# Editing a nanobody against an OmpR family response regulator

This site asks a binder to do two kinds of chemistry in a small space. Methionine, isoleucine and tryptophan offer greasy surface to cover, but beside them lie an aspartate and an asparagine, polar groups that need partners if they lose their water. The target is a DNA-binding response regulator of the OmpR family from Alphaproteobacteria, possibly just one domain of it, and the binder is a nanobody. All structures and binding outcomes here are computational predictions, not measured results.

Target sequence: MTHALIIDDNMIFSHSVQKRLEGIGFRSFDKTWTEAQALTAADRRNPDLIVIGDDVEEGSALRAAQAITEKVPVPVLMVTADPIRAKLAIEDQGTVKGPFLLNQIEEAVKQARHVSPRSLDE

Starting nanobody: QVQLVESGGGLVQAEGSLRLSCLVSGDVSNISAMGWYRQAPGKQREFVARIDFLDDTDYADSVRGRFTISKDNSKKTLYLQMGSLQPEDTAVYYCRLVSDRRYWGQGTQVTVSS

This is the structural model for those sequences.
Amino acid sequence: MTHALIIDDNMIFSHSVQKRLEGIGFRSFDKTWTEAQALTAADRRNPDLIVIGDDVEEGSALRAAQAITEKVPVPVLMVTADPIRAKLAIEDQGTVKGPFLLNQIEEAVKQARHVSPRSLDE
Amino acid sequence: QVQLVESGGGLVQAEGSLRLSCLVSGDVSNISAMGWYRQAPGKQREFVARIDFLDDTDYADSVRGRFTISKDNSKKTLYLQMGSLQPEDTAVYYCRLVSDRRYWGQGTQVTVSS
Repeated sequence: MTHALIIDDNMIFSHSVQKRLEGIGFRSFDKTWTEAQALTAADRRNPDLIVIGDDVEEGSALRAAQAITEKVPVPVLMVTADPIRAKLAIEDQGTVKGPFLLNQIEEAVKQARHVSPRSLDE
Repeated sequence: QVQLVESGGGLVQAEGSLRLSCLVSGDVSNISAMGWYRQAPGKQREFVARIDFLDDTDYADSVRGRFTISKDNSKKTLYLQMGSLQPEDTAVYYCRLVSDRRYWGQGTQVTVSS
């Protein structure tokens, strides 16, 4: 599957994430900037990947990702444009990987797909 | 020292119109988006409208077709034209700016009476 849910309120960042994911075969995206939007988007279409930013207000992106993954197991990557934040690890739920810089997102997705339970038929 | 100053709120009758303004003062680069949020008493703050760096707009379903977001870069001002106002639109309206940092205005009260 090739659908990604991006949760971040910086639209330049979300656009950059989308462009990088398009480069590795993702075809459709939900770009959301509130927790409520993210939950609604996931209910309408289950994502194959969730990307959260590290600058969403009060950690609402992490809460949304946790709620979604309780219903549907899906890889969650935290991506940041901030080199200082990239030096800090977040491992609250065991399924969240990162934070990664934008130029690391392709490798992070490759690693997340490796641990996916989906078929590897290609 | 970036500040967002809202104005244009007030009391209006149902089906009336208001135009909110948000003046951006100070130096801000790489603005990714600006928008409006609102908070009614006892409720969580909710999204109303957004315009992003590509000039794409989006609206909450509850206001789509009634509200229009716009900006005037020469005046460093964000606008929200609010039409067909209903009592459920009563709230404090906040301007938001997202760049490498996040900024909120202090809010302006909109009260719609029947």

Numbering is sequential along each chain and follows no antibody scheme. Every edit is to the nanobody, and each step is built on the running best and compared with it.

## Step 1: Ser99Glu + Arg102Tyr

In CDR3, the backbone of Ser99 hydrogen-bonds to the target's Asn10, while Arg102 forms salt bridges with the target's Asp9 and Asp55. The calculation strongly disfavors the pair and finds no reliable placement for the nanobody. Removing a positive charge and adding a negative one near an acidic patch may be responsible, though the two edits cannot be separated.

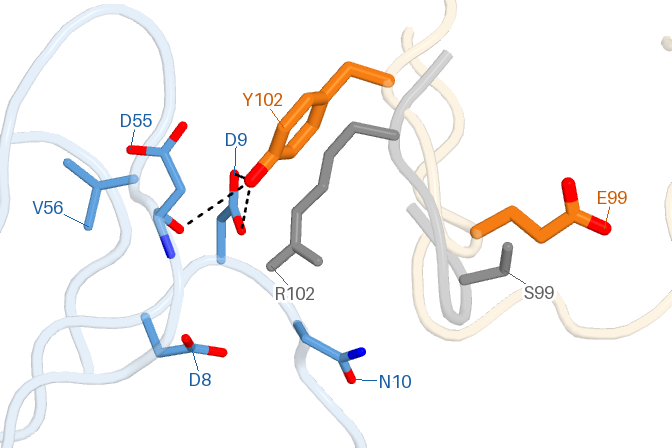
Ser99Glu + Arg102Tyr near the target's Asp9, Asn10 and Asp55, with old side chains gray, new ones orange and target residues blue. Only one of the repeated predictions is pictured each time, with dashes for its possible hydrogen bonds; some don't hold up in repeat predictions, and the text doesn't count them.

## Step 2: Asp58Tyr

Asp58, in CDR2, lies against the target's Trp33. The tyrosine variant is superior by the score and becomes the running best. Its ring reaches the target's Met11 as well as Trp33, and the nanobody's Arg50 gains a salt bridge to the target's Asp9. An aromatic ring probably suits this nonpolar pair better than a carboxylate does.

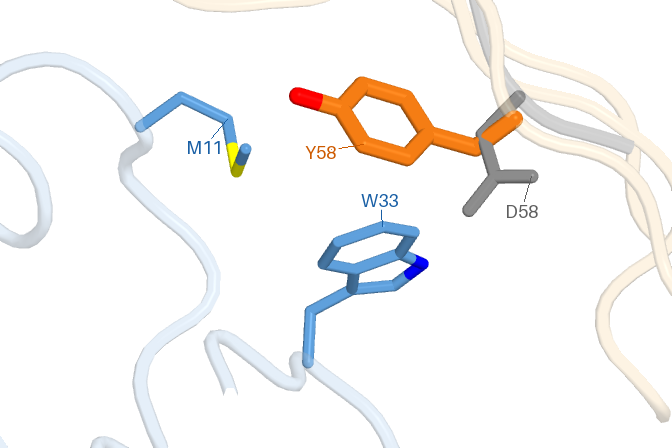
Asp58Tyr with the target's Met11 and Trp33.

## Step 3: Tyr58His + Val98Ile

Tyr58 covers the target's Met11 and Trp33, and Val98 in CDR3 rests on its Asp9 and Asn10. This variant is much less likely to bind, by the model. His58 keeps only Trp33, Ile98 merely grazes the target, and the nanobody's Arg50 and Arg96 both lose their salt bridges to Asp9. A smaller ring, a bulkier neighbor for Asp9, or both may loosen the fit.

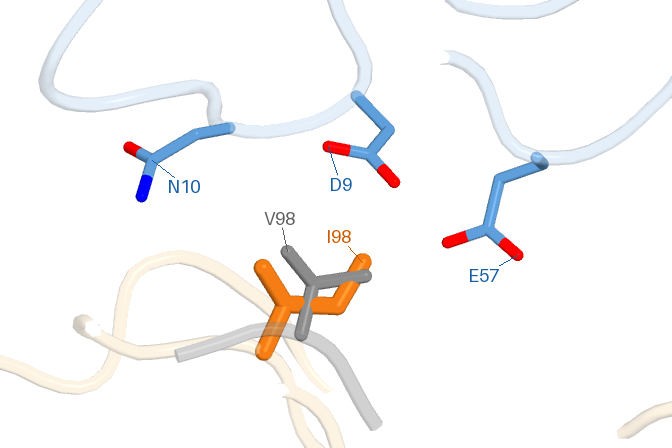
Val98Ile with the target's Asp9, Asn10 and Glu57.

## Step 4: Tyr58Asp + Val98Ala

Both positions now shrink, from the tyrosine over the target's Met11 and Trp33 and the valine against its Asp9 and Asn10. Together the edits are expected to hurt badly. The nanobody adopts a different pose, with Asp58 hydrogen-bonded to the target's His15 and Ala98 against its Asn10, Ile12 and Phe13. Perhaps too little bulk remains to hold the earlier arrangement.

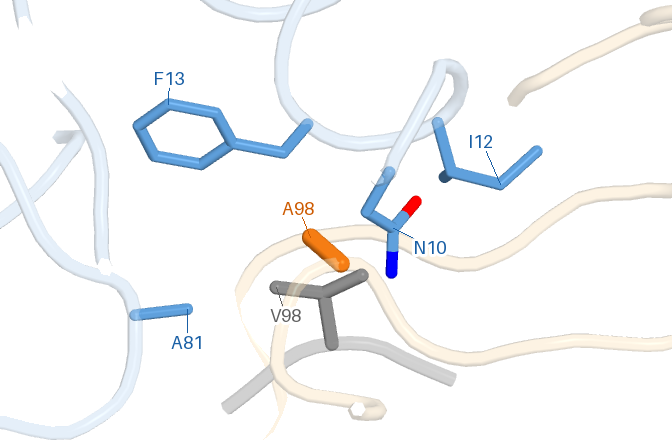
Val98Ala with the target's Asn10, Ile12 and Phe13, the old binder laid onto the new pose.

## Step 5: Phe53Glu + Arg102Phe

Phe53, in CDR2, sits against the target's Met11, Ile12 and His15, and Arg102 pairs with its Asp9. The result is far inferior by the score, with no trustworthy model of the complex. Putting a charge on a largely nonpolar patch is a plausible cause, but the change at 102 could contribute.

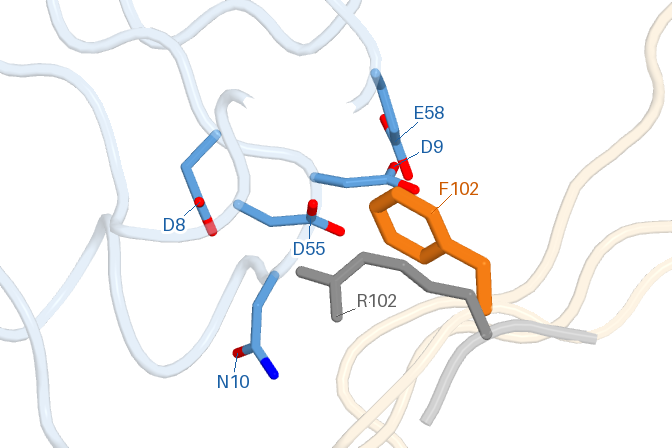
Arg102Phe near the target's Asp9, Asn10 and Asp55, the variant laid onto the earlier design's pose.

## Step 6: Arg101Lys

Arg101, in CDR3, has no persistent contact with the target. The calculation is essentially indifferent to the swap, and the running best stays. Lysine keeps the charge and likewise finds no steady partner, which probably explains the tie.

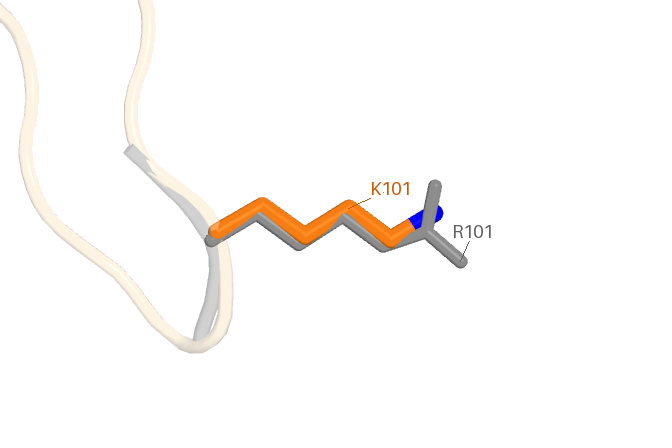
Arg101Lys, with no target residue near enough to draw.

## Step 7: Ser32Asn + Phe53Tyr

Ser32, in CDR1, nestles against the target's Asn10, Met11 and Ile12 and hydrogen-bonds to the Met11 backbone. Phe53 covers Met11, Ile12 and His15. The calculation heavily disfavors this combination. Both new residues keep those contacts, and Asn32 adds a hydrogen bond to Asn10, but the nanobody's Arg50, Arg96 and Val98 lose their salt bridges or packing with the target's Asp9. The extra bulk may shift the nanobody away from that aspartate.

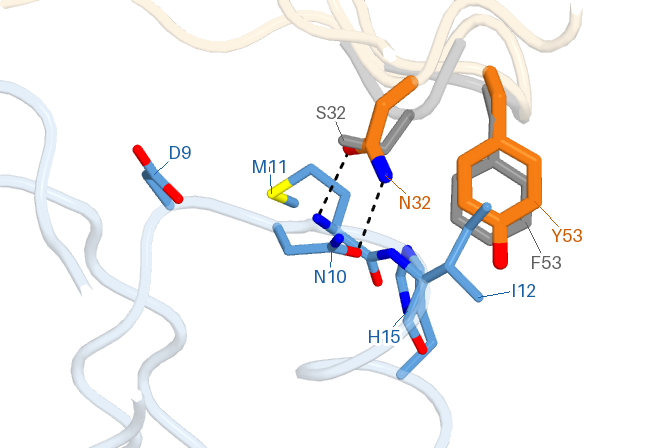
Ser32Asn + Phe53Tyr with the target's Asp9, Asn10, Met11, Ile12 and His15.

## Step 8: Asp52Leu

Asp52, in CDR2, touches the target's Met11. By the model, the leucine variant is far less likely to bind, and it has no dependable pose. Leucine would seem a natural neighbor for methionine, so the contacts do not explain this. The aspartate may help shape its own loop.

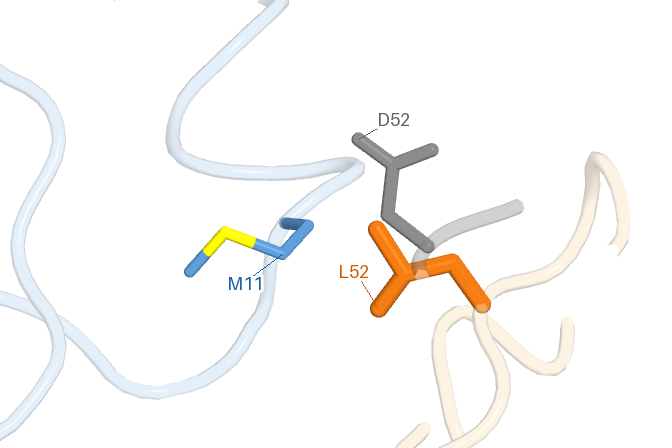
Asp52Leu with the target's Met11.

## Step 9: Phe53Leu

This edit alone replaces the ring that spans the target's Met11, Ile12 and His15. It is expected to hurt greatly, and the model cannot place the nanobody with confidence. Being hydrophobic is apparently not enough here, and the patch may need a broad, flat face.

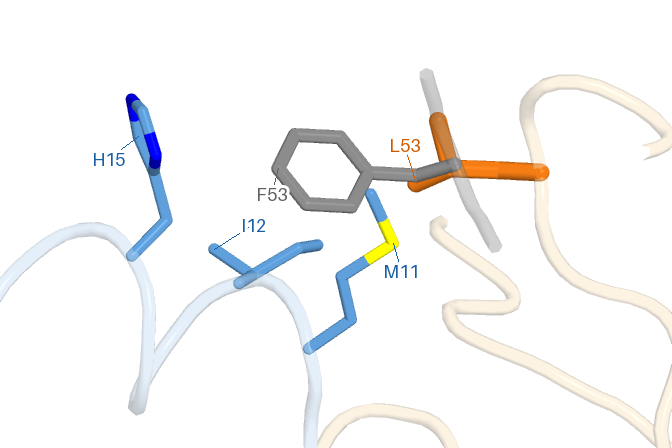
Phe53Leu with the target's Met11, Ile12 and His15.

## Step 10: Ile31Tyr

Ile31, in CDR1, only brushes the target's Ile12. The variant is about level by the score and is not carried forward. Tyrosine makes the same glancing contact, so its added bulk seems to go unused.

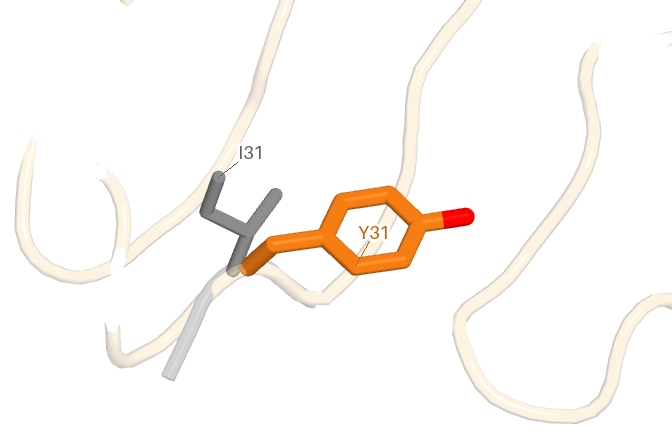
Ile31Tyr, with no target residue near enough to draw.

## Step 11: Arg50Tyr

Arg50, in CDR2, forms a salt bridge and a backbone hydrogen bond with the target's Asp9 while lying against its Met11 and Trp33. Tyrosine is far inferior by the score. It retains only Trp33, and the nanobody's Val98 loses Asp9 too. Arginine probably fits because it combines a long stem for packing with a charged tip.

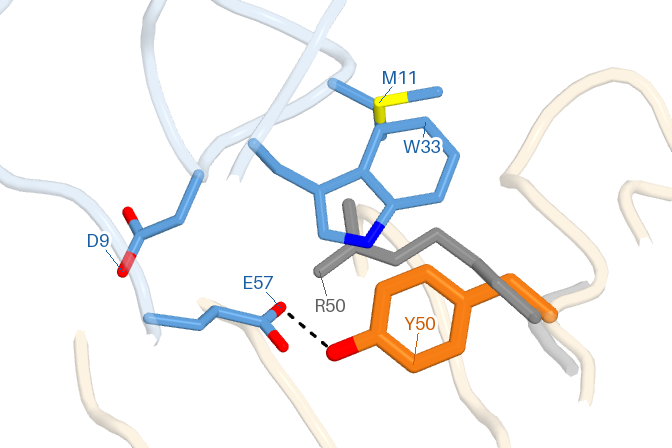
Arg50Tyr with the target's Asp9, Met11 and Trp33.

## Step 12: Ala33Thr

The methyl group of Ala33, in CDR1, meets the target's Met11. Threonine is strongly disfavored by the calculation. It only skims the target's Asp9 and Met11. The nanobody's Ser32 gains a hydrogen bond to Asn10 but loses its packing on Met11, framework Phe47 leaves Trp33, and the Arg50 salt bridge breaks. There seems to be no room for a branched side chain.

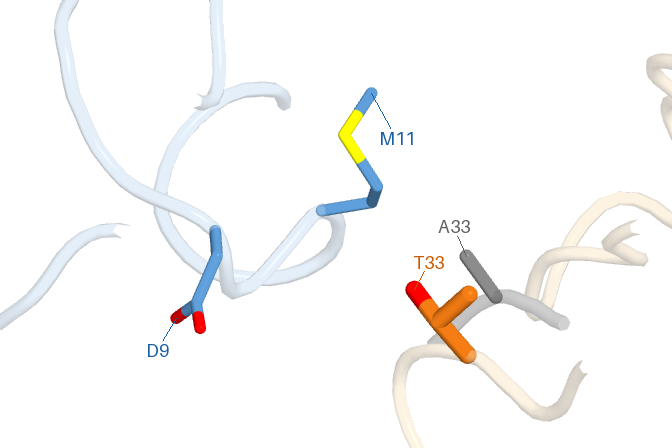
Ala33Thr with the target's Asp9 and Met11.

## Step 13: Ser32Asn

The serine beside the target's Asn10, Met11 and Ile12 now changes by itself. The edit is expected to hurt, though less than the pair in step 7, suggesting that Tyr53 adds a cost there. Asn32 again gains a hydrogen bond to Asn10, and the nanobody's Arg102 now leans on Asp9. However, Ser99 loses its backbone bond to Asn10 and Val98 leaves Asp9, so the new bond may come at CDR3's expense.

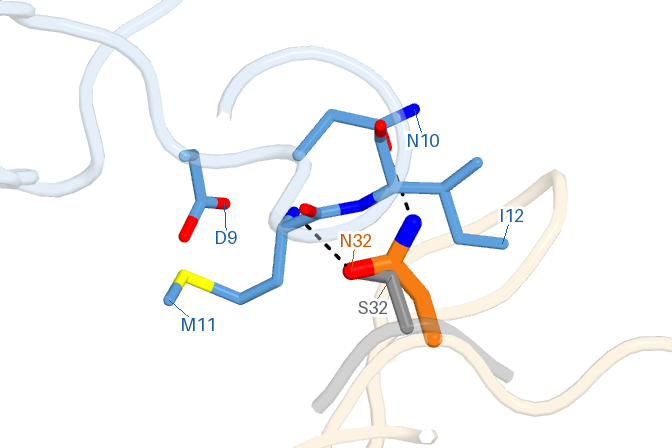
Ser32Asn with the target's Asp9, Asn10, Met11 and Ile12.

## Step 14: Tyr58Asp + Ser99Ala

Tyr58 contacts the target's Met11 and Trp33, and Ser99 reaches its Asn10 through the backbone. The model makes this variant much less likely to bind. Ala99 preserves the backbone bond, whereas Asp58 loses Met11 and the Arg50 salt bridge disappears. That mirrors step 2 and points toward position 58, although alanine is not tested alone.

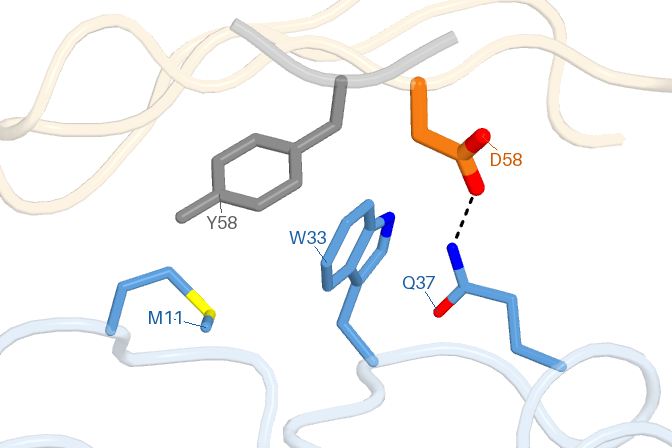
Tyr58Asp with the target's Met11, Trp33 and Gln37.

## Step 15: Asn30Glu + Arg50Pro

Asn30, in CDR1, lightly touches the target's Ile12, while Arg50 engages its Asp9, Met11 and Trp33. The pair is far inferior by the score and yields no credible pose. Proline cannot supply arginine's charge or reach and may distort the backbone, making it the likelier cause, though the glutamate may contribute.

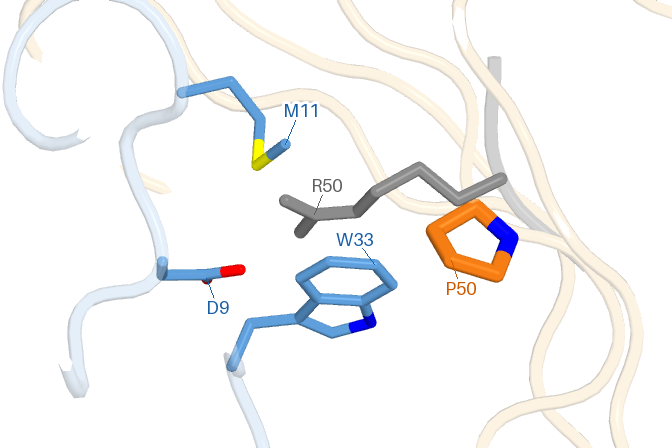
Arg50Pro near the target's Asp9, Met11 and Trp33, the variant laid onto the earlier design's pose.

## Step 16: Leu54Ile + Arg102Gly

Leu54, in CDR2, grazes the target's His15, and Arg102 has a salt bridge to its Asp9. The calculation favors the pair, which becomes the running best. Neither new residue contacts the target steadily, so the contacts do not explain the gain, and neither edit can be credited alone. The lost salt bridge may be redundant, since the nanobody's Arg50 and Arg96 still pair with Asp9.

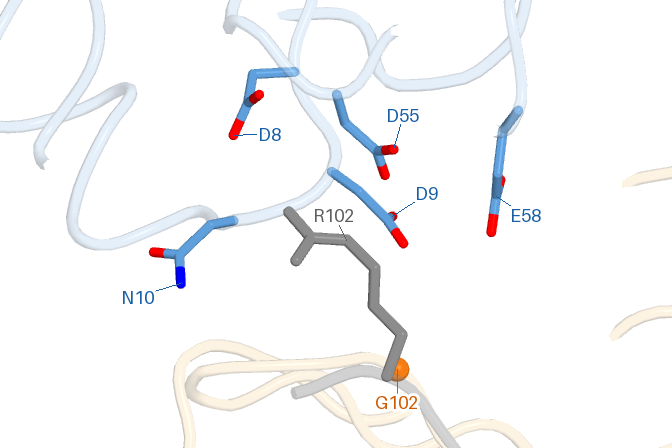
Arg102Gly with the target's Asp9, Asn10 and Asp55.

## Step 17: Tyr58Ser

In the new running best, Tyr58 still spans the target's Met11 and Trp33. Serine is expected to hurt severely. It touches only Trp33, and the nanobody's Ala33 also loses Met11. Like aspartate and histidine, serine is presumably too short to cover both target residues.

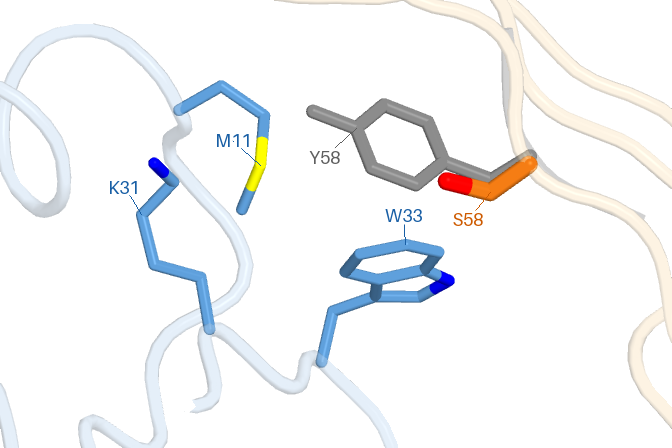
Tyr58Ser with the target's Met11, Lys31 and Trp33.

## Step 18: Arg50Tyr

The edit from step 11 returns alongside Ile54 and Gly102, again replacing the arginine that contacts the target's Asp9, Met11 and Trp33. The calculation disfavors it by a wide margin, this time without a reliable pose. With Arg102 already gone, only Arg96 remains of the arginines that paired with Asp9, which may be too little.

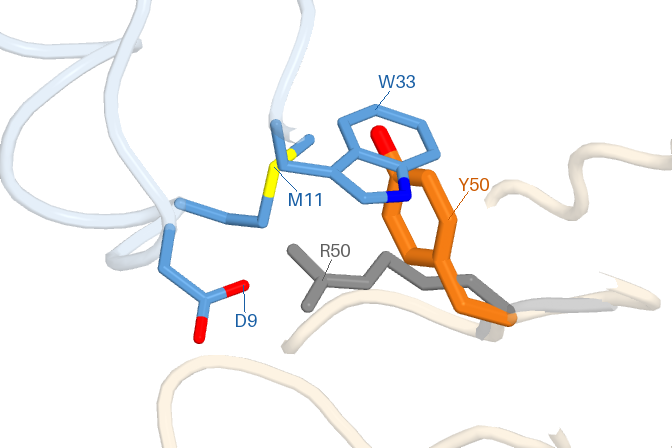
Arg50Tyr near the target's Asp9, Met11 and Trp33, the variant laid onto the earlier design's pose.

## What this target wants

The overall best design comes from step 16 and carries Leu54Ile + Asp58Tyr + Arg102Gly. It is far superior to the start by the score, and its predicted interface is confident.

Final nanobody: QVQLVESGGGLVQAEGSLRLSCLVSGDVSNISAMGWYRQAPGKQREFVARIDFIDDTYYADSVRGRFTISKDNSKKTLYLQMGSLQPEDTAVYYCRLVSDRGYWGQGTQVTVSS

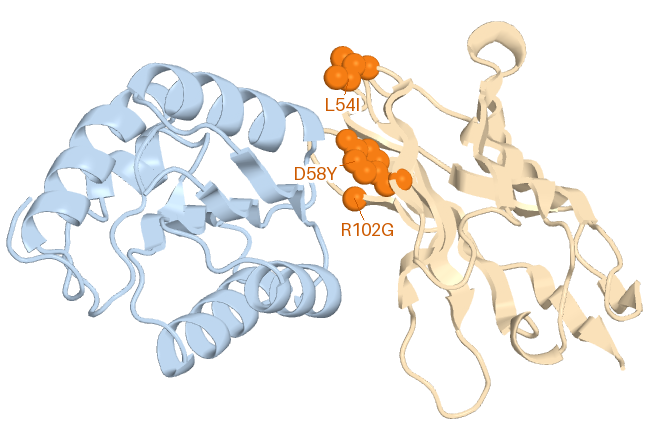
The whole final complex, with the target pale blue, the nanobody pale orange and the side chains that differ from the start as orange spheres.

The predictions favor enclosing the target's Met11 with aromatic and small side chains. The nanobody's Phe53 covers the side toward the target's Ile12 and His15, and Tyr58 the side toward Trp33, which framework Phe47 also touches. Ser32 and Ala33 fit close against Met11 and are best kept small, and Asp52 is preferred to leucine.

For the target's Asp9, the predictions favor positive charge from Arg50, which also packs against Met11 and Trp33, and from Arg96, which is never edited. Val98 and the Ser99 backbone complete the contact with Asp9 and Asn10, though neither is varied alone. Positions 31 and 101 tolerate the swaps tried, and the salt bridge from 102 appears dispensable.

By the model, the things to avoid are replacing Arg50 or Phe53, shortening Tyr58, and enlarging positions 32 and 33, even when a new hydrogen bond appears.